Q: The target is DNA endonuclease VII: MLKPKRAQMLKEQGGVSPITGLEITDPVLDHCHTTGNIRAVLNRWENAVLGRLENWASRLGKGIDPIRFLRGVADYLEFHRTYPTGILHPTHRTESEKRELRNKRARESRRKANIEARRAAAKETE

The starting binder is a nanobody: DVQLVESGGGVVQPGGSLRLSCVASGYTGRFVYMGWYRQAPGKEREKVAHINFFGITSYADSAKGRFTISRDESKNTVYLQMNSLRPEDTAAYYCRAFDGARIRIYWGQGTLVTVSS

A model of the two together, with the target as the first chain:
């Protein structure tokens, strides 16, 4: 029963996800876990991500509508992508700064190793 | 109501180019993808190109390398740039859009492309 229903719905959707517009290559039949209502055919990975989002949203505080919260998150993230504050957190390092620090530490480690190797070599000639 | 209106069709010589446009009106939601199909006389309607909400494109083998789909989000418009046209490209070209919220596919009325040798 489910395989024929899934195939029918996939055809009605034109073979694509109603969430992403991506082609469906690994179809699953999505349903509301609260009501049991069948919603649409999704890619398996979309269904898994959706399930996680719904689970996390169920943990929101009393009186917080998950749909409105998600819209607020989308608006908030879009705003800060478009208009970054320019103020970096005091402990944040850029990828360039992280890479420079790693290189500096590596040079210091090699320098210490070279000093120890020369000390060891000097003792052996003694 | 949602209406898709195609334009840019016409008669062109082999090797020529055309740019098709599709404008959506009456739209109150978000299309998860828009695209182009075509139907030659006596043949079934076939996919030509799609572009989704993320800008990811998909082309039929017959269109790859010659046709380019693009989207103008500010105008709710999709374009199909068709280069190196061949007589085999002669068809009615239809715009298609998928409203993910309503789970509904919309079609335009079509624009005719004729490539005459």
């Amino acid at each position: 029963m489910l395989k024929p229903k899934r195939a029918q719905m996939l055809k009605e959707q034109g073979g694509v996800s109603p969430i992403t517009g991506l082609e469906i290559t690994d179809p699953v039949l999505d349903h509301c876990h609260t009501t049991g209502n069948i919603r649409a055919v999704l890619n398996r990975w979309e269904n898994a991500v959706l399930g996680r989002l719904e689970n996390w949203a169920s943990r929101l505080g009393k009186g917080i509508d998950p749909i409105r919260f998600l819209r607020g998150v989308a608006d908030y993230l879009e705003f800060h992508r478009t208009y970054p504050t320019g103020i970096l957190h005091p402990t944040h390092r850029t990828e360039s700064e992280k890479r420079e620090l790693r290189n500096k530490r590596a040079r210091e480690s090699r320098r210490k190793a070279n000093i120890e190797a020369r000390r060891a070599a000097a003792k052996e000639t003694e | 109501d949602v209406q898709l209106v195609e334009s840019g069709g016409g008669v062109v010589q082999p090797g020529g180019s055309l740019r098709l446009s599709c404008v959506a009106s009456g739209y109150t939601g978000r299309f998860v993808y828009m695209g182009w199909y075509r139907q030659a006389p006596g043949k079934e309607r076939e996919k030509v190109a799609h572009i989704n909400f993320f800008g990811i494109t998909s082309y039929a083998d017959s269109a790859k390398g010659r046709f380019t789909i693009s989207r103008d989000e500010s105008k709710n418009t999709v374009y199909l740039q068709m280069n190196s046209l061949r007589p085999e490209d002669t068809a009615a070209y239809y715009c298609r859009a998928f409203d993910g919220a309503r789970i509904r596919i919309y079609w335009g009325q079509g624009t005719l492309v004729t490539v005459s040798s």

How does it sit on the target?

A: The complexes are computer models, so every structure and binding outcome is predicted, not measured. Numbering runs sequentially along each chain, without an antibody scheme.

The nanobody covers a helix end at target Gln13 and the following loop, through Glu23. In CDR1, binder Val32 rests against target Pro18 and Gly21, and binder Tyr33 against target Val16. In CDR2, Asn52 and Phe54 meet target Gly21 and Thr20, respectively. In CDR3, Phe98 spans target Gln13, Val16 and Pro18, and binder Ile103 also touches that proline. Framework Lys47 forms a salt bridge with target Glu23. This design is the first incumbent, the best so far, on which changes are made.

Q: What is the expected outcome of p.Phe98Leu relative to the incumbent?

A: Likely comparable, so Phe98 stays. Leucine keeps a hydrophobic side chain where the ring meets target Gln13, Val16 and Pro18, but the mutant has no reliable pose to show whether those contacts survive.

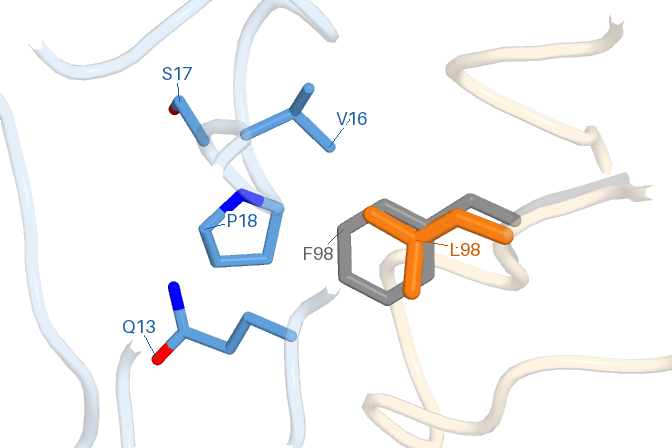
Binder change p.Phe98Leu near target Gln13, Val16 and Pro18, with the old side chain gray, the new one orange and target residues blue. Only one of the repeated predictions is pictured each time, with dashes for its possible hydrogen bonds; a bond that most other predictions lack is treated as absent in the text.

Q: Would p.Val32Ile/p.Phe98Tyr disrupt binding?

A: Yes, predicted binding is weaker. Both original residues touch target Pro18, and both replacements are larger. Crowding is possible, but the new contacts are uncertain and neither change is isolated.

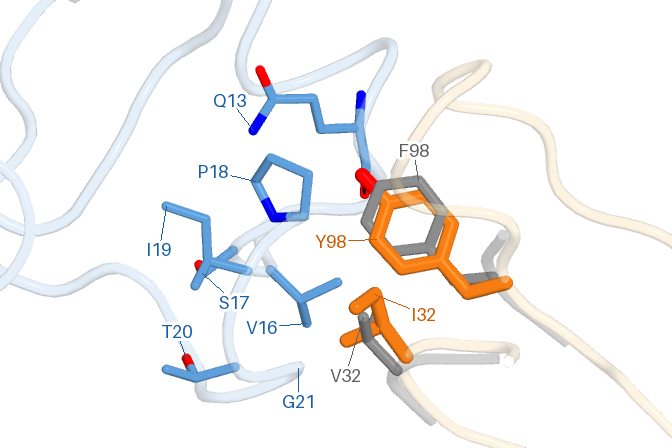
Changes p.Val32Ile/p.Phe98Tyr near target Gln13, Val16, Pro18 and Gly21.

Q: Where does p.Arg30Leu/p.Tyr33Phe/p.Gly100Asp belong: stronger, weaker or unchanged?

A: Weaker, by prediction. In the incumbent, Arg30 has no steady partner, Tyr33 meets target Val16, and CDR3's Gly100 grazes target Pro18. The mutant cannot be placed confidently, leaving the cause open.

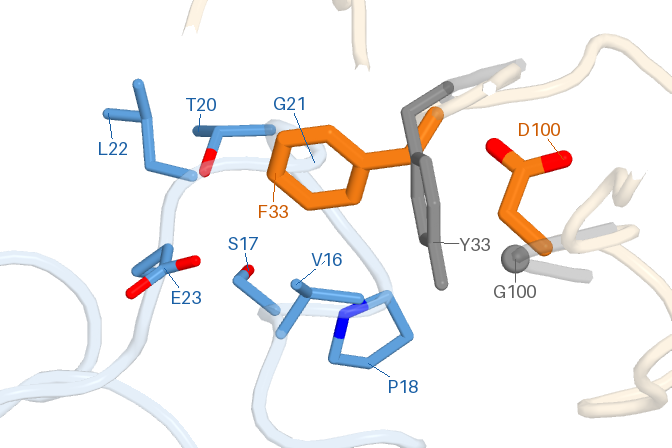
Changes p.Tyr33Phe/p.Gly100Asp, overlaid on the incumbent's pose, near target Val16, Pro18 and Gly21.

Q: Does p.Phe98Ile/p.Gly100Phe improve, impair or maintain binding?

A: It likely impairs it. CDR3 loses the ring over target Gln13, Val16 and Pro18 and gains one where glycine only brushes that proline. Added bulk or lost flexibility might matter, though no dependable pose confirms either.

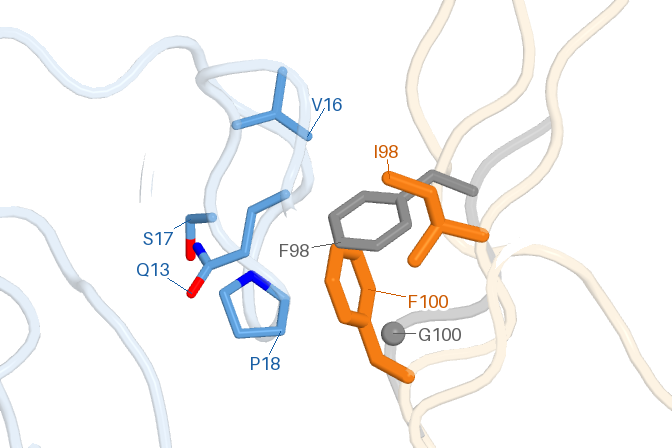
Changes p.Phe98Ile/p.Gly100Phe near target Gln13, Val16 and Pro18.

Q: Is the p.Arg30Val mutant worse at binding than the incumbent?

A: Yes, it is predicted to be worse. This CDR1 arginine makes no lasting target contact, and valine's placement is uncertain, so contacts do not explain the loss.

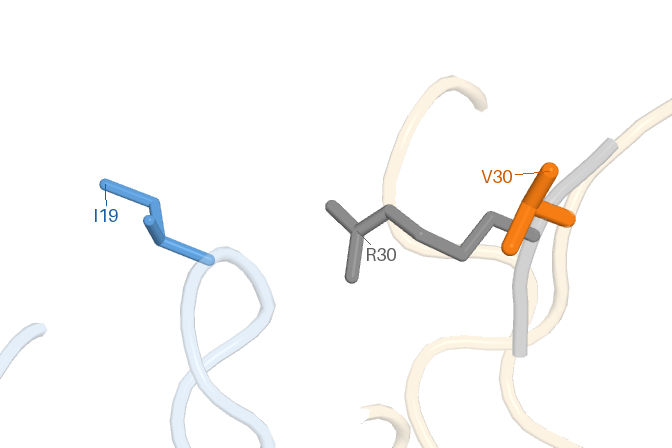
Change p.Arg30Val, shown with target Ile19.

Q: What is expected of p.Asn52Gln/p.Phe98Ile?

A: Likely comparable binding, so the incumbent stands. The longer Gln52 keeps target Gly21 and reaches Leu22. Binder Ile98 retains target Val16 and picks up Gly14, but gives up Gln13 and Pro18. Binder Val32 and Ile103 also leave that proline, so gains and losses may cancel.

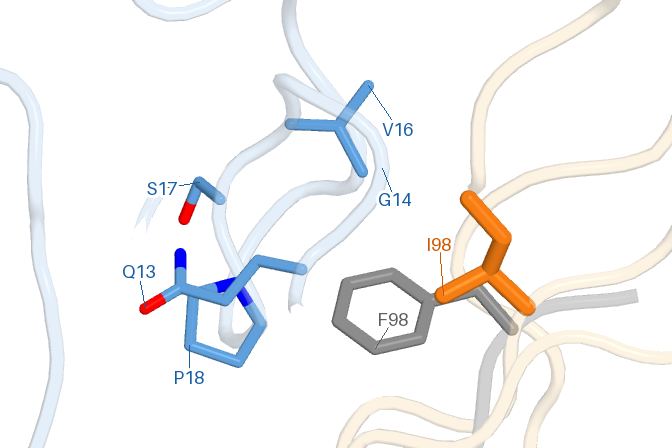
Change p.Phe98Ile near target Gln13, Gly14, Val16 and Pro18.

Q: Would p.Val32Leu/p.Ser58Ala/p.Arg96Met disrupt binding?

A: Yes, modeled binding suffers. Binder Val32 lies against target Pro18 and Gly21, while CDR2's Ser58 and CDR3's Arg96 scarcely reach target Glu23 and Gly14, respectively. With the mutant's pose unresolved, no single change can be blamed.

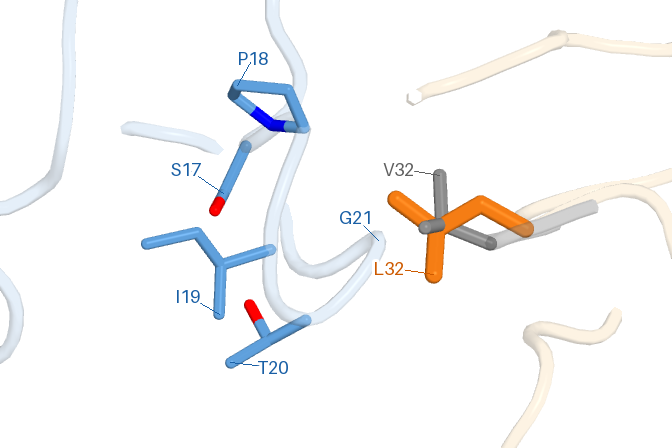
Change p.Val32Leu near target Pro18 and Gly21.

Q: How would you sort p.Tyr33Asn/p.Ser58Lys: stronger, weaker or unchanged?

A: Far stronger in the prediction, and it becomes the incumbent. Binder Asn33 keeps tyrosine's contact with target Val16 and adds Gly21, hydrogen bonding to its backbone. A compact amide suits a loop with accessible backbone. Where serine hardly reaches, the long, positive Lys58 lies along target Glu23 and forms a salt bridge.

Elsewhere, binder Arg96 gains a hydrogen bond to the backbone of target Gly14, and binder Ile105 meets target Gln13. Both changes plausibly help, but their shares cannot be separated.

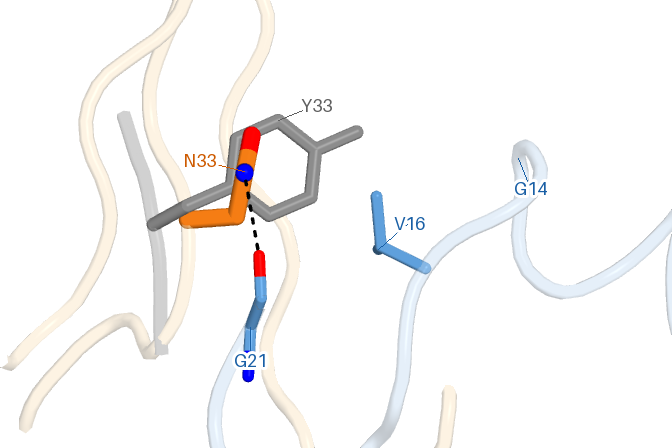
Change p.Tyr33Asn near target Gly14, Val16 and Gly21.

Q: What is your estimate for p.Phe53Lys: does it improve, impair or maintain binding?

A: It likely improves it, and is carried forward. The CDR2 phenylalanine only skims target Thr20, whereas Lys53 hydrogen bonds to the backbone of target Ile19. Binder Arg96 also settles against target Gly14. Trading an underused ring for a backbone bond may explain the gain.

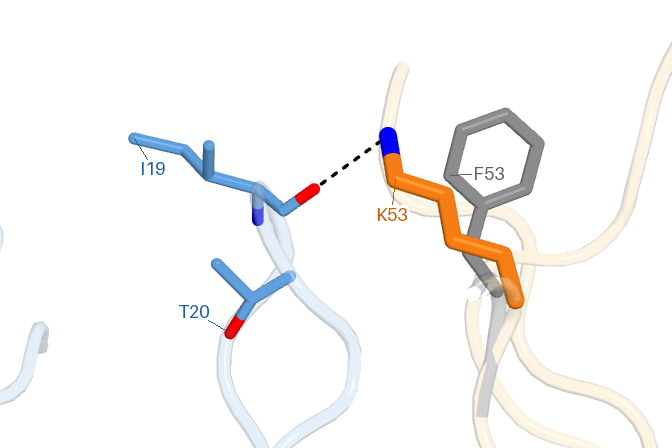
Change p.Phe53Lys near target Ile19 and Thr20.

Q: Is p.Asn52Asp/p.Lys58Arg/p.Gly100Glu worse than this incumbent?

A: Yes, predicted binding is far worse, with no trustworthy pose. Binder Asn52 now hydrogen bonds to the backbone of target Thr20, and aspartate lacks its side-chain donor. Arginine keeps the charge that pairs with target Glu23 but alters its geometry, while glutamate adds bulk and charge near target Pro18. Any could contribute.

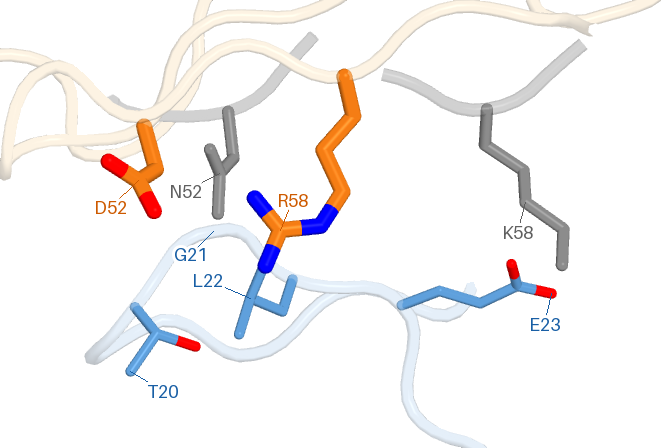
Changes p.Asn52Asp/p.Lys58Arg near target Thr20, Gly21 and Glu23.

Q: What is expected of p.Phe98Leu on the present incumbent?

A: Likely comparable again, and it is not adopted. Leucine holds target Val16 but loses Gln13 and Pro18, suggesting that the ring's wider reach is dispensable.

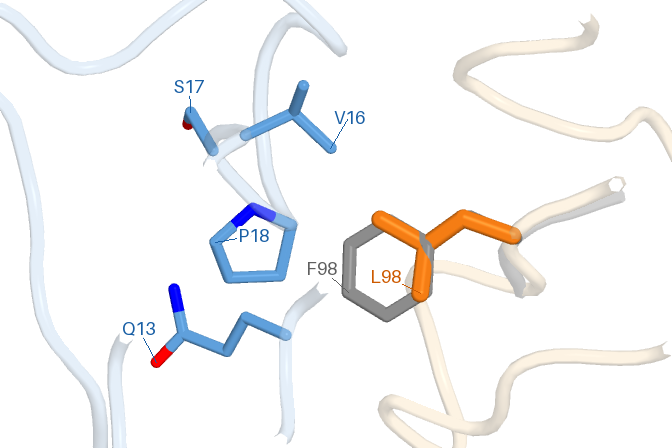
Change p.Phe98Leu beside target Gln13, Val16 and Pro18.

Q: Would p.Asn52Asp/p.Gly100Leu disrupt binding?

A: Yes, the predicted loss is large. Aspartate may again forfeit the bond to target Thr20, but the binder's glycine beside target Pro18 is also replaced again. Without a settled pose, either explanation remains possible.

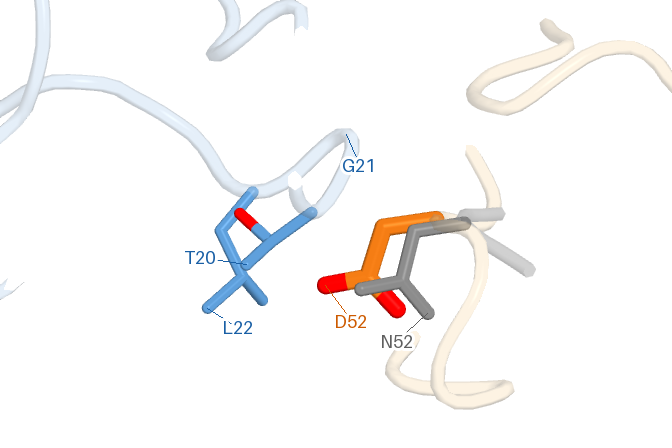
Change p.Asn52Asp, overlaid on the incumbent's pose, near target Thr20, Gly21 and Leu22.

Q: Is p.Ile56Thr/p.Arg96Leu/p.Gly100Ser a stronger binder, a weaker one or neither?

A: Far weaker, as computed. Threonine offers less hydrophobic surface where CDR2's Ile56 touches target Leu22, and leucine's side chain cannot hydrogen bond to target Gly14. Serine also restricts the backbone more than glycine. These are only possible causes, since the new contacts are unclear.

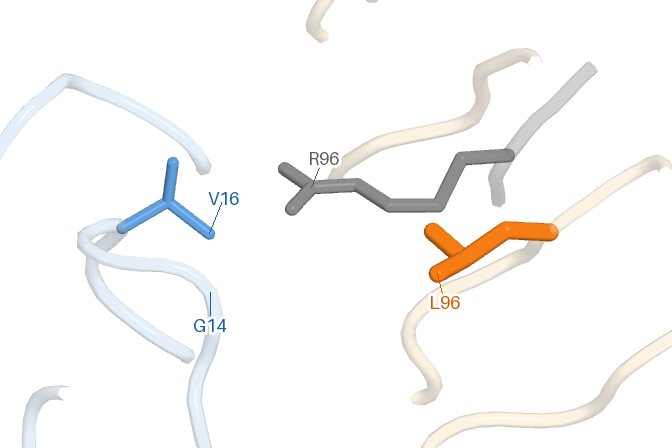
Change p.Arg96Leu near target Gly14 and Val16.

Q: Does p.Lys58Ile/p.Arg96Asn/p.Phe98Trp improve, impair or maintain binding?

A: It likely impairs it severely, and no convincing pose emerges. Isoleucine cannot keep the salt bridge to target Glu23, asparagine may fall short of target Gly14, and tryptophan adds bulk near target Val16 and Pro18. Their separate effects are unknown.

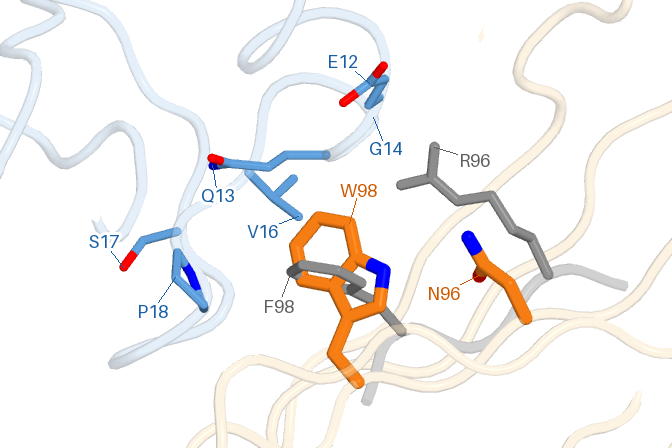
Changes p.Arg96Asn/p.Phe98Trp near target Gln13, Gly14, Val16 and Pro18.

Q: Does the p.Asn52Pro mutant bind worse than the incumbent?

A: Yes, according to the prediction. Proline touches target Gly21 and Leu22 but lacks asparagine's bond to Thr20. Binder Phe54 gains a backbone-to-backbone bond with that threonine, yet binder Lys53 loses its bond to target Ile19. Binder Ile56 and Arg96 also lose their packing against target Leu22 and Gly14. Rigid proline may reshape CDR2.

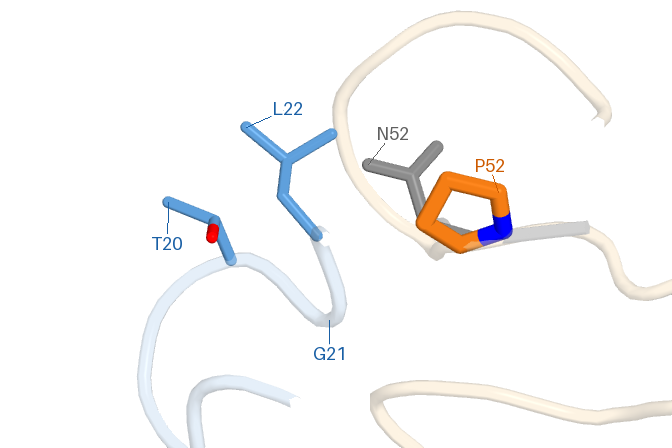
Change p.Asn52Pro near target Thr20, Gly21 and Leu22.

Q: What is the expected outcome of p.Phe98Leu/p.Ile103Val/p.Ile105Leu?

A: Likely improved, making this mutant the incumbent. Binder Leu98 keeps target Gln13 and Val16 but releases Pro18. Binder Val103 retains that proline and adds target Gln13 and the strand residue Ala40. Binder Leu105 keeps target Gln13 and adds Gly14.

These aliphatic side chains may let CDR3 fit more closely. Since p.Phe98Leu alone looks neutral, the gain probably involves the other changes or the combination.

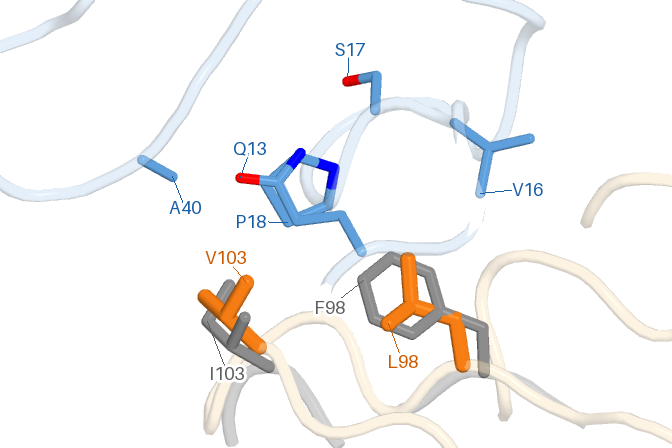
Changes p.Phe98Leu/p.Ile103Val near target Gln13, Val16, Pro18 and Ala40.

Q: Would p.Lys53Thr/p.Phe54Tyr/p.Leu105Lys disrupt binding?

A: Yes, predicted binding falls sharply. Binder Thr53 loses the bond to target Ile19 and only grazes Thr20, which binder Tyr54 still covers. Binder Lys105 leaves target Gln13 and Gly14 for Glu12, without a salt bridge. Binder Arg96 and Val103 also stop packing against target Gly14 and Ala40. Both CDR2 and CDR3 appear to loosen, though no change is isolated.

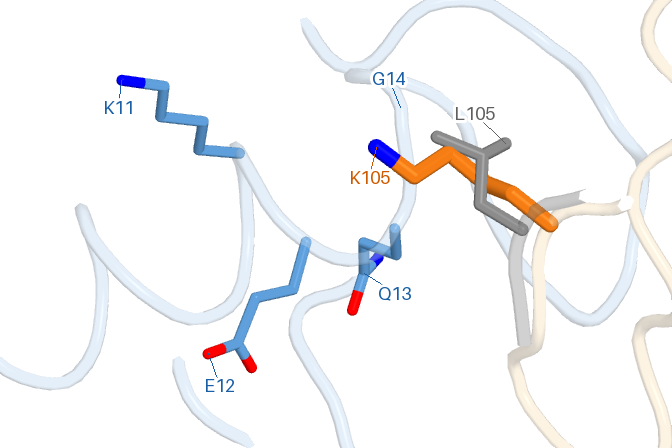
Change p.Leu105Lys near target Glu12, Gln13 and Gly14.

Q: Which design is best overall?

A: The one carrying p.Tyr33Asn/p.Phe53Lys/p.Ser58Lys/p.Phe98Leu/p.Ile103Val/p.Ile105Leu: DVQLVESGGGVVQPGGSLRLSCVASGYTGRFVNMGWYRQAPGKEREKVAHINKFGITKYADSAKGRFTISRDESKNTVYLQMNSLRPEDTAAYYCRALDGARVRLYWGQGTLVTVSS

It is predicted to bind far better than the start, with moderate confidence in its modeled interface.

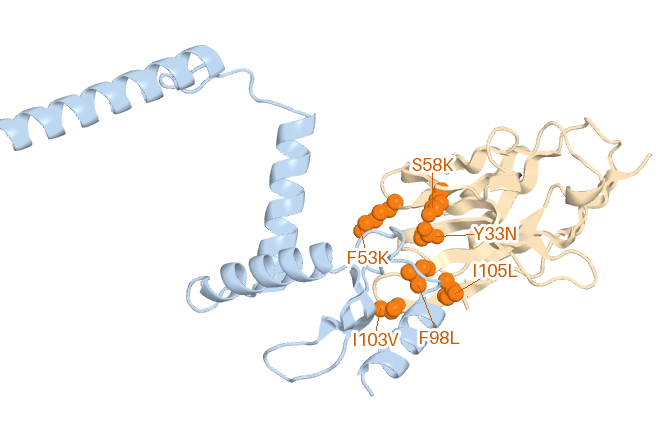
The final complex, with the target pale blue, the binder pale orange and side chains that differ from the start as orange spheres.

Q: What does this target want from a binder?

A: The predictions favor hydrogen-bond donors facing the target loop's backbone: binder Asn33 to target Gly21, Asn52 to Thr20, Lys53 to Ile19 and Arg96 to Gly14. They also favor a positive partner for target Glu23, supplied by binder Lys58.

Hydrophobic contacts surround these bonds. Binder Val32 covers target Pro18 and Gly21, and binder Phe54 and Ile56 cover target Thr20 and Leu22. Modest aliphatic side chains at binder positions 98, 103 and 105 suit the patch around target Gln13, Val16, Pro18 and Ala40.

The predictions argue against binder Pro52 and Val30, each unfavorable alone. Aspartate at 52, larger residues at 32, enlarged rings at 98, lysine at 105 and replacements of Lys53, Lys58, Arg96 or Gly100 also look best avoided, although that evidence comes only from combined changes.